# Minibinder substitutions against a Flavobacteriales cystatin domain-containing protein

The target was a cystatin domain-containing protein from Flavobacteriales.

Target sequence: MSNETVSKQNTIVGGWTAYGPLTTSDRIVFDEATKNGQILGVDYTPEEVSTQVVAGMNYRFLCTAKPVAPQPIQFKAIVEIYKSLEGSLHVTGIQRL

Starting minibinder: PSPAEIRALRRERRYLKRLLKMLRRKLAKAIAKDKNGDPKIEKRIANIREVIGKAEAALREAEALLAQ

This is the structural model for those sequences.
């Protein structure tokens, strides 16, 4: 929390929006990029999104993450996605909180 | 805002203006190529328009903060 202002101050490609609810378009981006939230044995459910305008769009999805296990322990994670101007989608990172 | 925040907002405003100029050029080229309603070209046009809208909103926000 203490570093949110620092990351915004250092960007040269525009600032990140505040985290907020997903639009229908945001949900489509998440689902298509992540194959409905399933990444390497973990089920990610996006709760909020922050975006940054580039030549395309960068997304940060704040997710509840549930490993596929008999008694899963939930954690929070940020799933990062880039959408190009051509519409291609790329998961660019996952950060466990 | 602090002097450091004002400098950062001015850099962001300058960046967004350059980005918008580039995006508008790309939009014009895509429209010029769209002779027969090709779904791929129309999707690219829609994507560029969406990004332009987001950049314009970010620019308005930066300008509003600088006007405080």
């Amino acid at each position: 929390m203490s570093n949110e202002t620092v990351s915004k101050q250092n960007t040269i490609v525009g600032g990140w929006t505040a985290y907020g609810p997903l639009t229908t378009s945001d949900r489509i981006v998440f689902d298509e990029a992540t194959k409905n939230g399933q990444i390497l044995g973990v089920d990610y459910t996006p709760e909020e999104v922050s975006t940054q305008v580039v030549a395309g769009m960068n997304y940060r999805f704040l997710c509840t993450a549930k490993p596929v296990a008999p008694q899963p322990i939930q954690f929070k994670a940020i799933v990062e996605i880039y959408k190009s101007l051509e519409g291609s989608l790329h998961v660019t990172g996952i950060q466990r909180l | 805002p602090s002097p450091a925040e004002i400098r950062a907002l001015r850099r962001e405003r300058r960046y967004l203006k350059r980005l918008l100029k580039m995006l508008r050029r790309k939009l014009a080229k895509a429209i010029a190529k769209d002779k027969n309603g090709d779904p791929k070209i129309e999707k690219r046009i829609a994507n560029i328009r969406e990004v332009i809208g987001k950049a314009e909103a970010a620019l308005r926000e930066a300008e509003a903060l600088l006007a405080q």

All structures described here, and all gains, losses and ties in binding, were computed rather than measured.

## E5S, E12Y and V51M

The predicted change in binding for E5S/E12Y/V51M was a large decrease. In the parent, here the starting design, V51 on helix 2 sat against target G56 and L85, while E5 and E12 on helix 1 only grazed the target. The mutant could not be placed reliably. Methionine may have been too long for position 51, but its effect was not isolated.

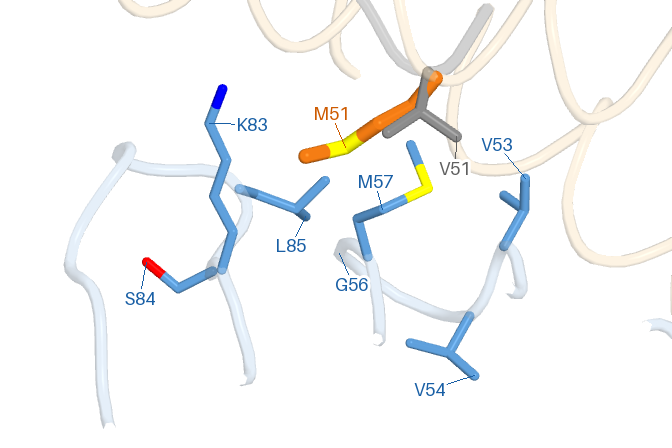
V51M near target G56 and L85, with the old side chain gray, the new one orange and target residues blue. Only one of the repeated predictions is pictured each time, with dashes for its possible hydrogen bonds; the text goes by what most predictions agree on, which may be fewer bonds.

## Y15M, L19Y and K54W

For the binder carrying Y15M/L19Y/K54W, predicted association was strongly disfavored relative to the parent. Binder L19 had rested on target V53 and V54, which Y15 skimmed, and binder K54 had lain against target M57. No dependable complex emerged, possibly because the new aromatic rings needed more room than this patch offered.

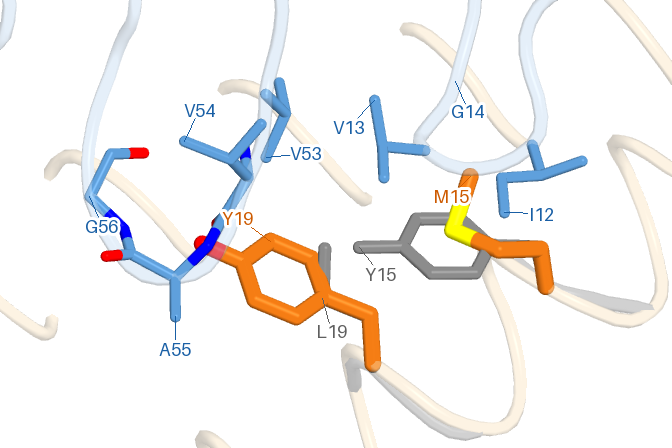
L19Y and Y15M, overlaid on the parent's pose, near target V53, V54 and A55.

## Y15I, L19E and K54Y

The Y15I/L19E/K54Y form was predicted to grip the target far less tightly. Its position on the target was uncertain. Glutamate at 19 would bring a charge to target V53 and V54, where leucine had made nonpolar contact, a plausible cost alongside any from the other substitutions.

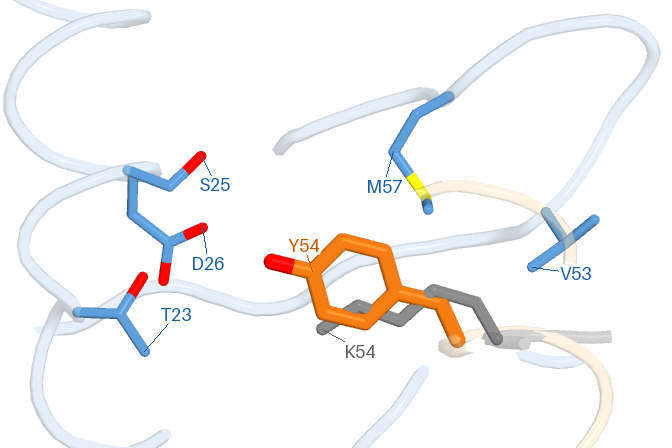
K54Y beside target S25, D26 and M57.

## E12K and Y15F

In the E12K/Y15F mutant, the modelled interaction was weakened. Binder residue 12 still brushed target G14 and G15, and residue 15 still brushed target V53 and V54. These unchanged contacts did not explain the cost of reversing a charge and removing a hydroxyl.

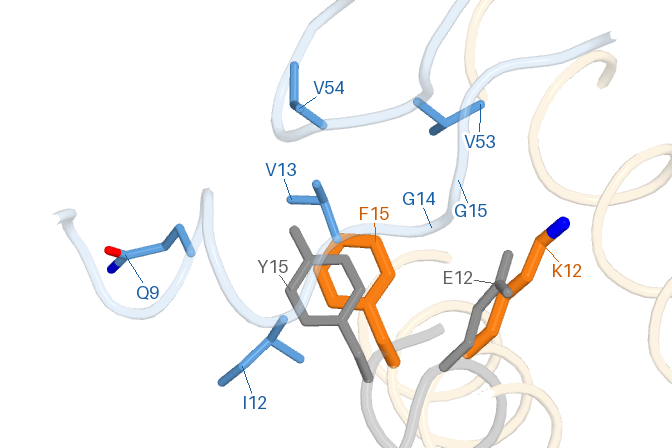
E12K and Y15F near target G14, G15, V53 and V54.

## L19Y and I48L

The computed effect of L19Y/I48L was a large drop in binding. The parent's L19 had met target V53 and V54, and its I48 had met target L85; the mutant had no trustworthy placement. Tyrosine's bulk and hydroxyl made it the likelier cause, although leucine's different branching could also have mattered.

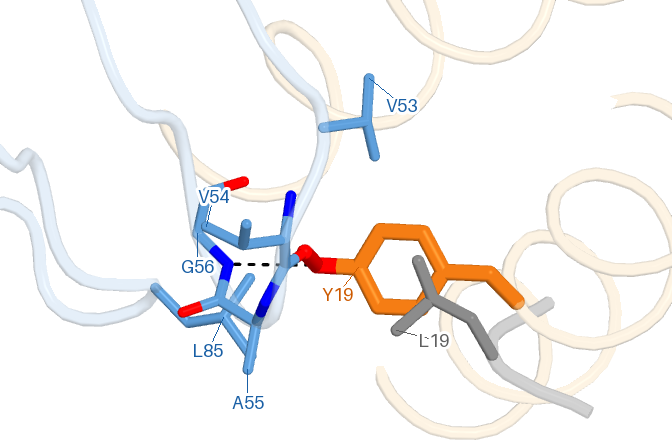
L19Y beside target V53, V54 and A55.

## Y15I, L19M and K54I

With Y15I/L19M/K54I, modelled association was much less favorable than the parent's. The replaced residues had faced target V53, V54 and M57, and no reliable new contacts could be assigned. All the replacements were nonpolar, suggesting that hydrophobicity alone did not satisfy this surface.

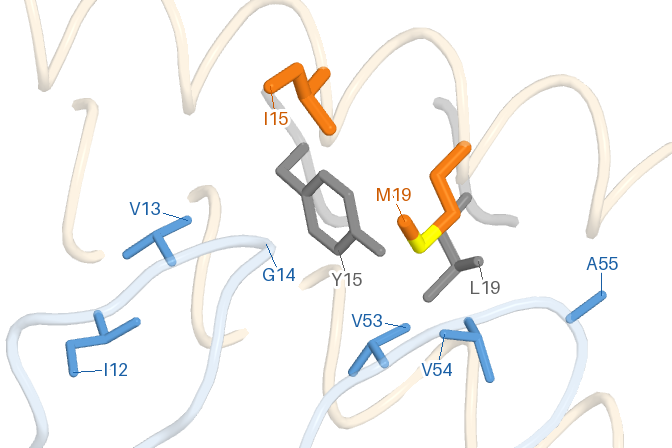
L19M and Y15I near target G14, V53 and V54.

## Y15F and L19M

The Y15F/L19M form was predicted to hold the target less tightly. Binder M19 kept leucine's contact with target V54 but lost V53, which binder F15 only skimmed. Elsewhere, binder E50 gained a hydrogen bond to target S25, and binder A55 settled against target V53. Branched leucine may have covered the adjacent valines better than flexible methionine.

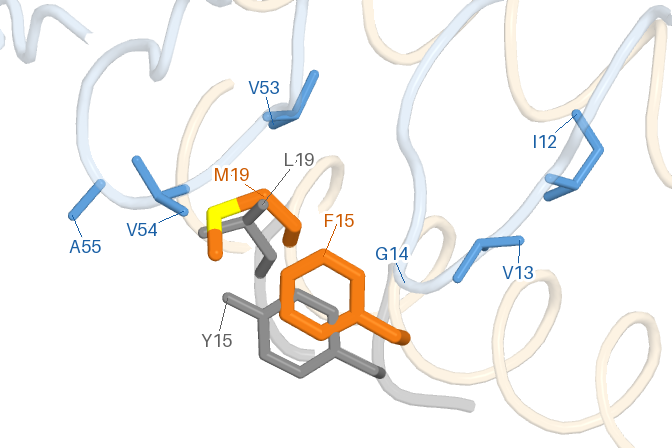
L19M and Y15F beside target V53, V54 and A55.

## L19F and E50N

In the L19F/E50N mutant, the computed interaction was greatly weakened. Binder E50 had made only glancing contact with target S25 and K83, so disturbing L19's fit against the target valines seemed the likelier cause. Without a credible bound structure, that remained an inference.

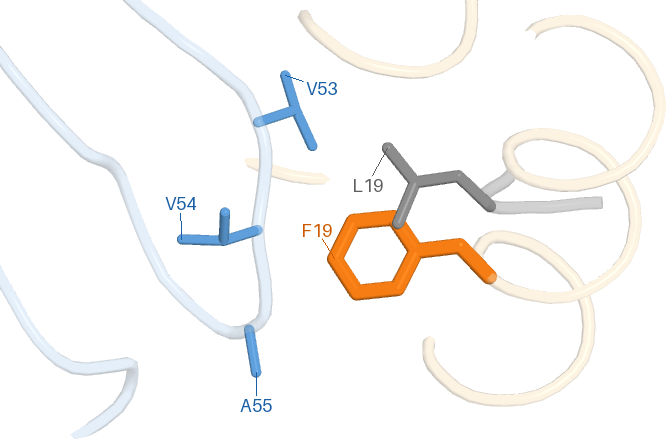
L19F with target V53, V54 and A55.

## L23K, V51A and A55G

Predicted binding fell sharply with L23K/V51A/A55G. Binder L23 and V51 had both pressed on target L85, and binder A55 had grazed target V53. The mutant's placement was unresolved. Lysine added charge at a nonpolar contact, alanine removed bulk, and glycine can loosen a helix, so any of them could have contributed.

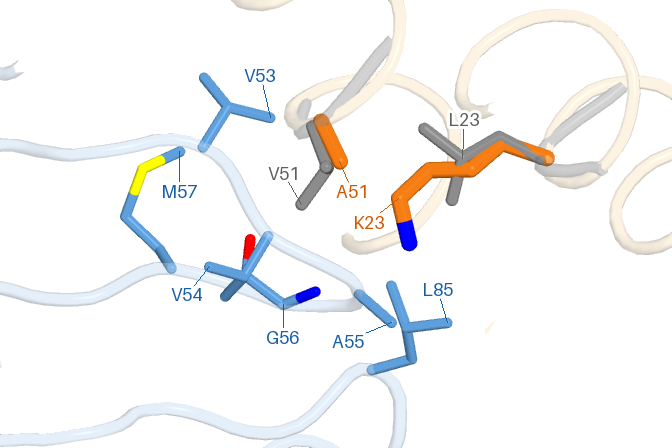
V51A and L23K, overlaid on the parent's pose, near target G56 and L85.

## L19Y and K26L

For the binder carrying L19Y/K26L, computed association was strongly disfavored. Binder K26 had leaned on target L85, presumably through its hydrocarbon stem. Leucine might have suited that contact, but L19Y, again in a mutant with no convincing bound arrangement, obscured its effect.

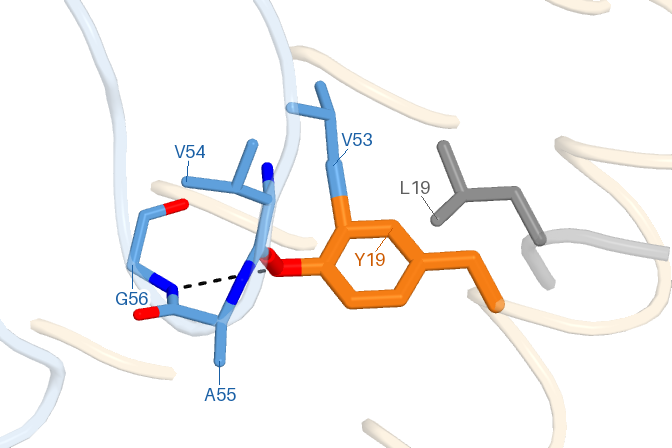
L19Y near target V53, V54, A55 and G56.

## A8T, Y15F and N47D

The A8T/Y15F/N47D form was expected to grip far more loosely. Binder A8 had no consistent partner, whereas N47 lay against target L85 and hydrogen-bonded to its backbone. Aspartate lacks asparagine's amide donor and may have broken that bond, though the mutant complex was too uncertain to show this.

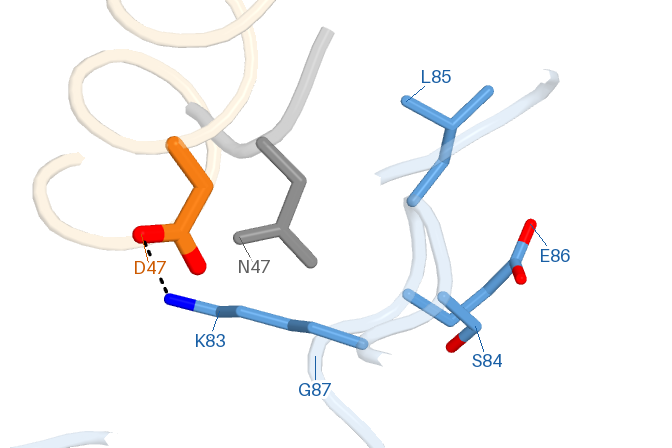
N47D beside target S84, L85 and E86.

## L19T and E50Q

In the L19T/E50Q mutant, the predicted interaction was weakened. The smaller, more polar T19 scarcely reached target V53 and V54. Binder Q50 hydrogen-bonded to target S25 and binder A55 closed on target V53, but these gains apparently could not replace leucine's packing. The starting design remained the parent.

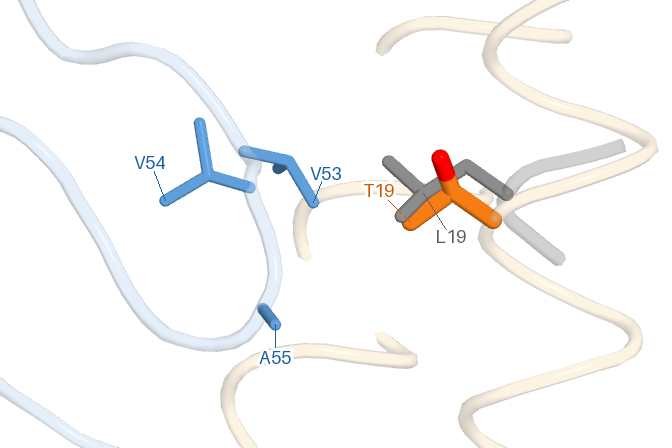
L19T with target V53, V54 and A55.

## E12L and E61D

The predicted change in binding for E12L/E61D was an increase, and this mutant became the parent. Where binder E12 had only brushed target G14 and G15, L12 rested against G15. Binder D61 lightly touched target T11, whereas E61 had lacked a stable contact. Glycine leaves its backbone accessible to a nonpolar side chain, which may have helped, but neither substitution was tested alone.

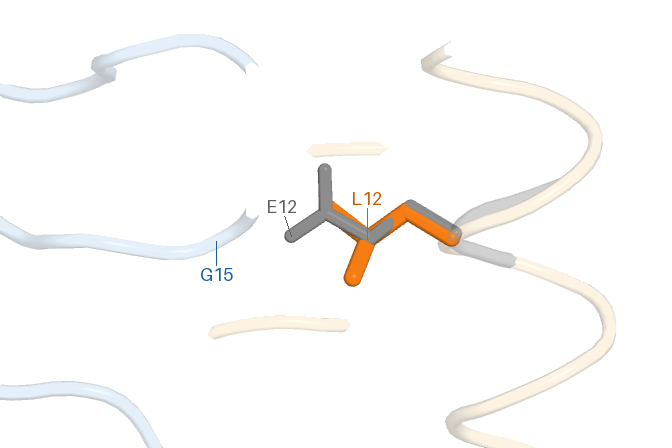
E12L beside target G15, with the old binder overlaid on the new pose.

## L19V, I48V and A55S

With L19V/I48V/A55S, modelled association was strongly disfavored relative to the new parent. There, L19 spanned target V53, V54 and A55, while binder I48 and A55 made only marginal contacts. The mutant could not be positioned with confidence; valine was perhaps too short to cover the same stretch.

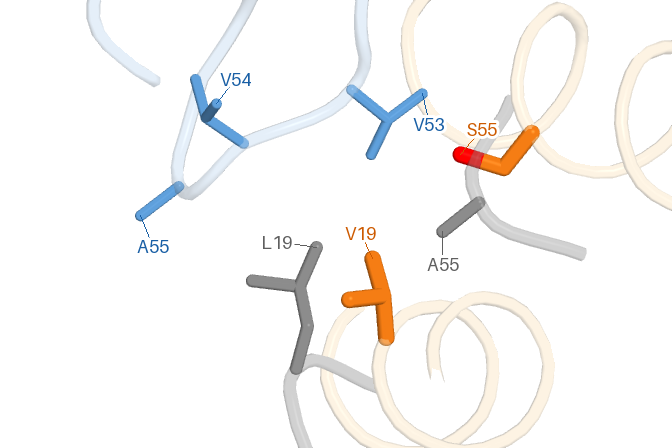
Binder L19V and A55S near target V53, V54 and A55.

## M22E, A55L and D61M

The M22E/A55L/D61M form was predicted to hold the target much less tightly. Binder E22 lost methionine's faint contact with target A55, yet binder L55 packed against target V53 and M61 against target I12. The contacts did not account for so large a loss.

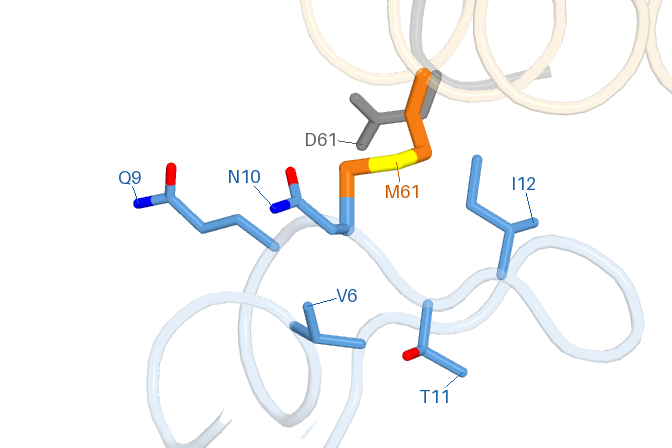
D61M near target N10, T11 and I12.

## L12Q, R44V and I48T

In the L12Q/R44V/I48T mutant, the computed interaction was strengthened, and all three substitutions were carried forward. Binder R44's salt bridge to target E86 gave way to packing by V44, while binder K26 gained a salt bridge to E86. Binder Q12 only grazed target G14 and G15, and T48, like isoleucine, stayed at the fringe of target L85. Removing arginine may have freed E86 to pair with K26, but the gain belonged to the set as a whole.

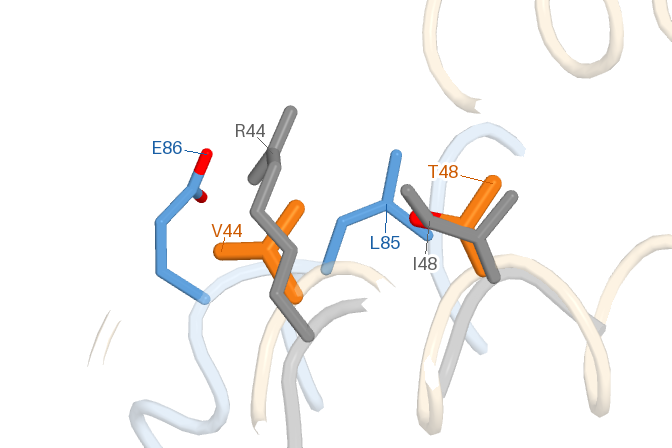
R44V and I48T beside target L85 and E86.

## Q12L and L65Q

Predicted binding was essentially unchanged by Q12L/L65Q, so the parent was kept. Binder L12 regained its seat on target G15, while Q65 traded leucine's packing against target S7 for a light touch on target T11. A gain and a loss may have cancelled, or neither mattered much.

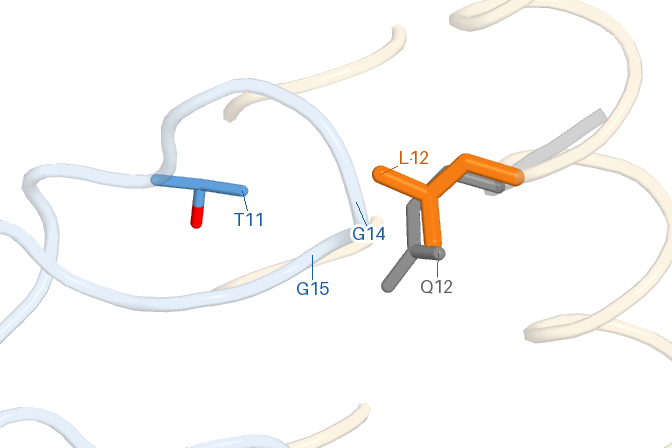
Q12L near target T11, G14 and G15.

## K54H and A57E

For the binder carrying K54H/A57E, computed association was about on par with the parent, and neither substitution was kept. Binder H54 lay against target M57 as lysine had, suggesting that this contact did not require lysine. Binder position 57 had no persistent partner before or after.

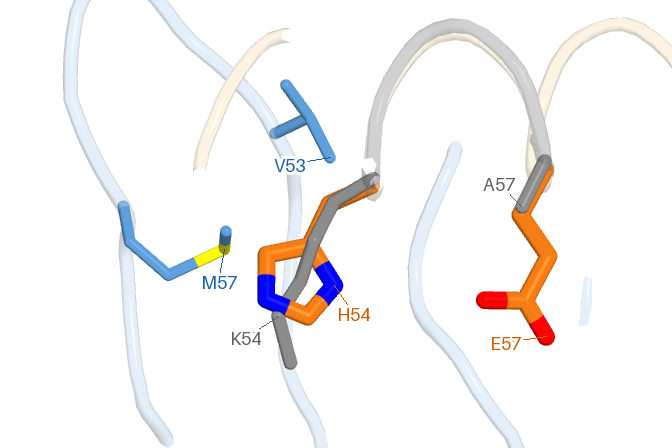
K54H and A57E with target V53 and M57.

## E12Q, R44V, I48T and E61D together

The best design carried these four substitutions and was predicted to bind better than the start, with a confidently modelled interface.

Final minibinder: PSPAEIRALRRQRRYLKRLLKMLRRKLAKAIAKDKNGDPKIEKVIANTREVIGKAEAALRDAEALLAQ

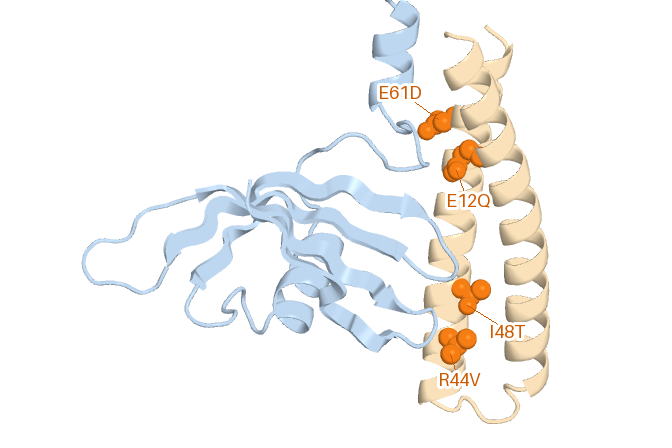
The final complex, with the target pale blue, the binder pale orange and side chains that differ from the start as orange spheres.

## What the predictions favored

The predictions favored closely fitted aliphatic side chains against target V53 to G56 and L85. Binder L19 covered target V53, V54 and A55. Every mutant replacing it, whether with Y, F, M, V, T or E, lost predicted binding, although each carried other substitutions too. Binder L23 and V51 supplied nonpolar contact with target L85, V51 also reached target G56, and the amide residue N47 hydrogen-bonded to the L85 backbone.

Around this core, the favored design met target E86 with a positive charge from K26 and a small nonpolar side chain at 44. Lysine or histidine at 54 served against target M57. Binder D61 hydrogen-bonded to target N10, and L65 rested on target S7. Position 12 accommodated leucine or glutamine, and position 48 accommodated threonine.

The predictions argued against replacing binder L19 and, more tentatively, against putting charge at 23 or 47 or resizing V51. Mutants altering binder Y15 or A55 also always fared worse, though never with that substitution alone. New contacts at the edge were best sought with the nonpolar core left intact.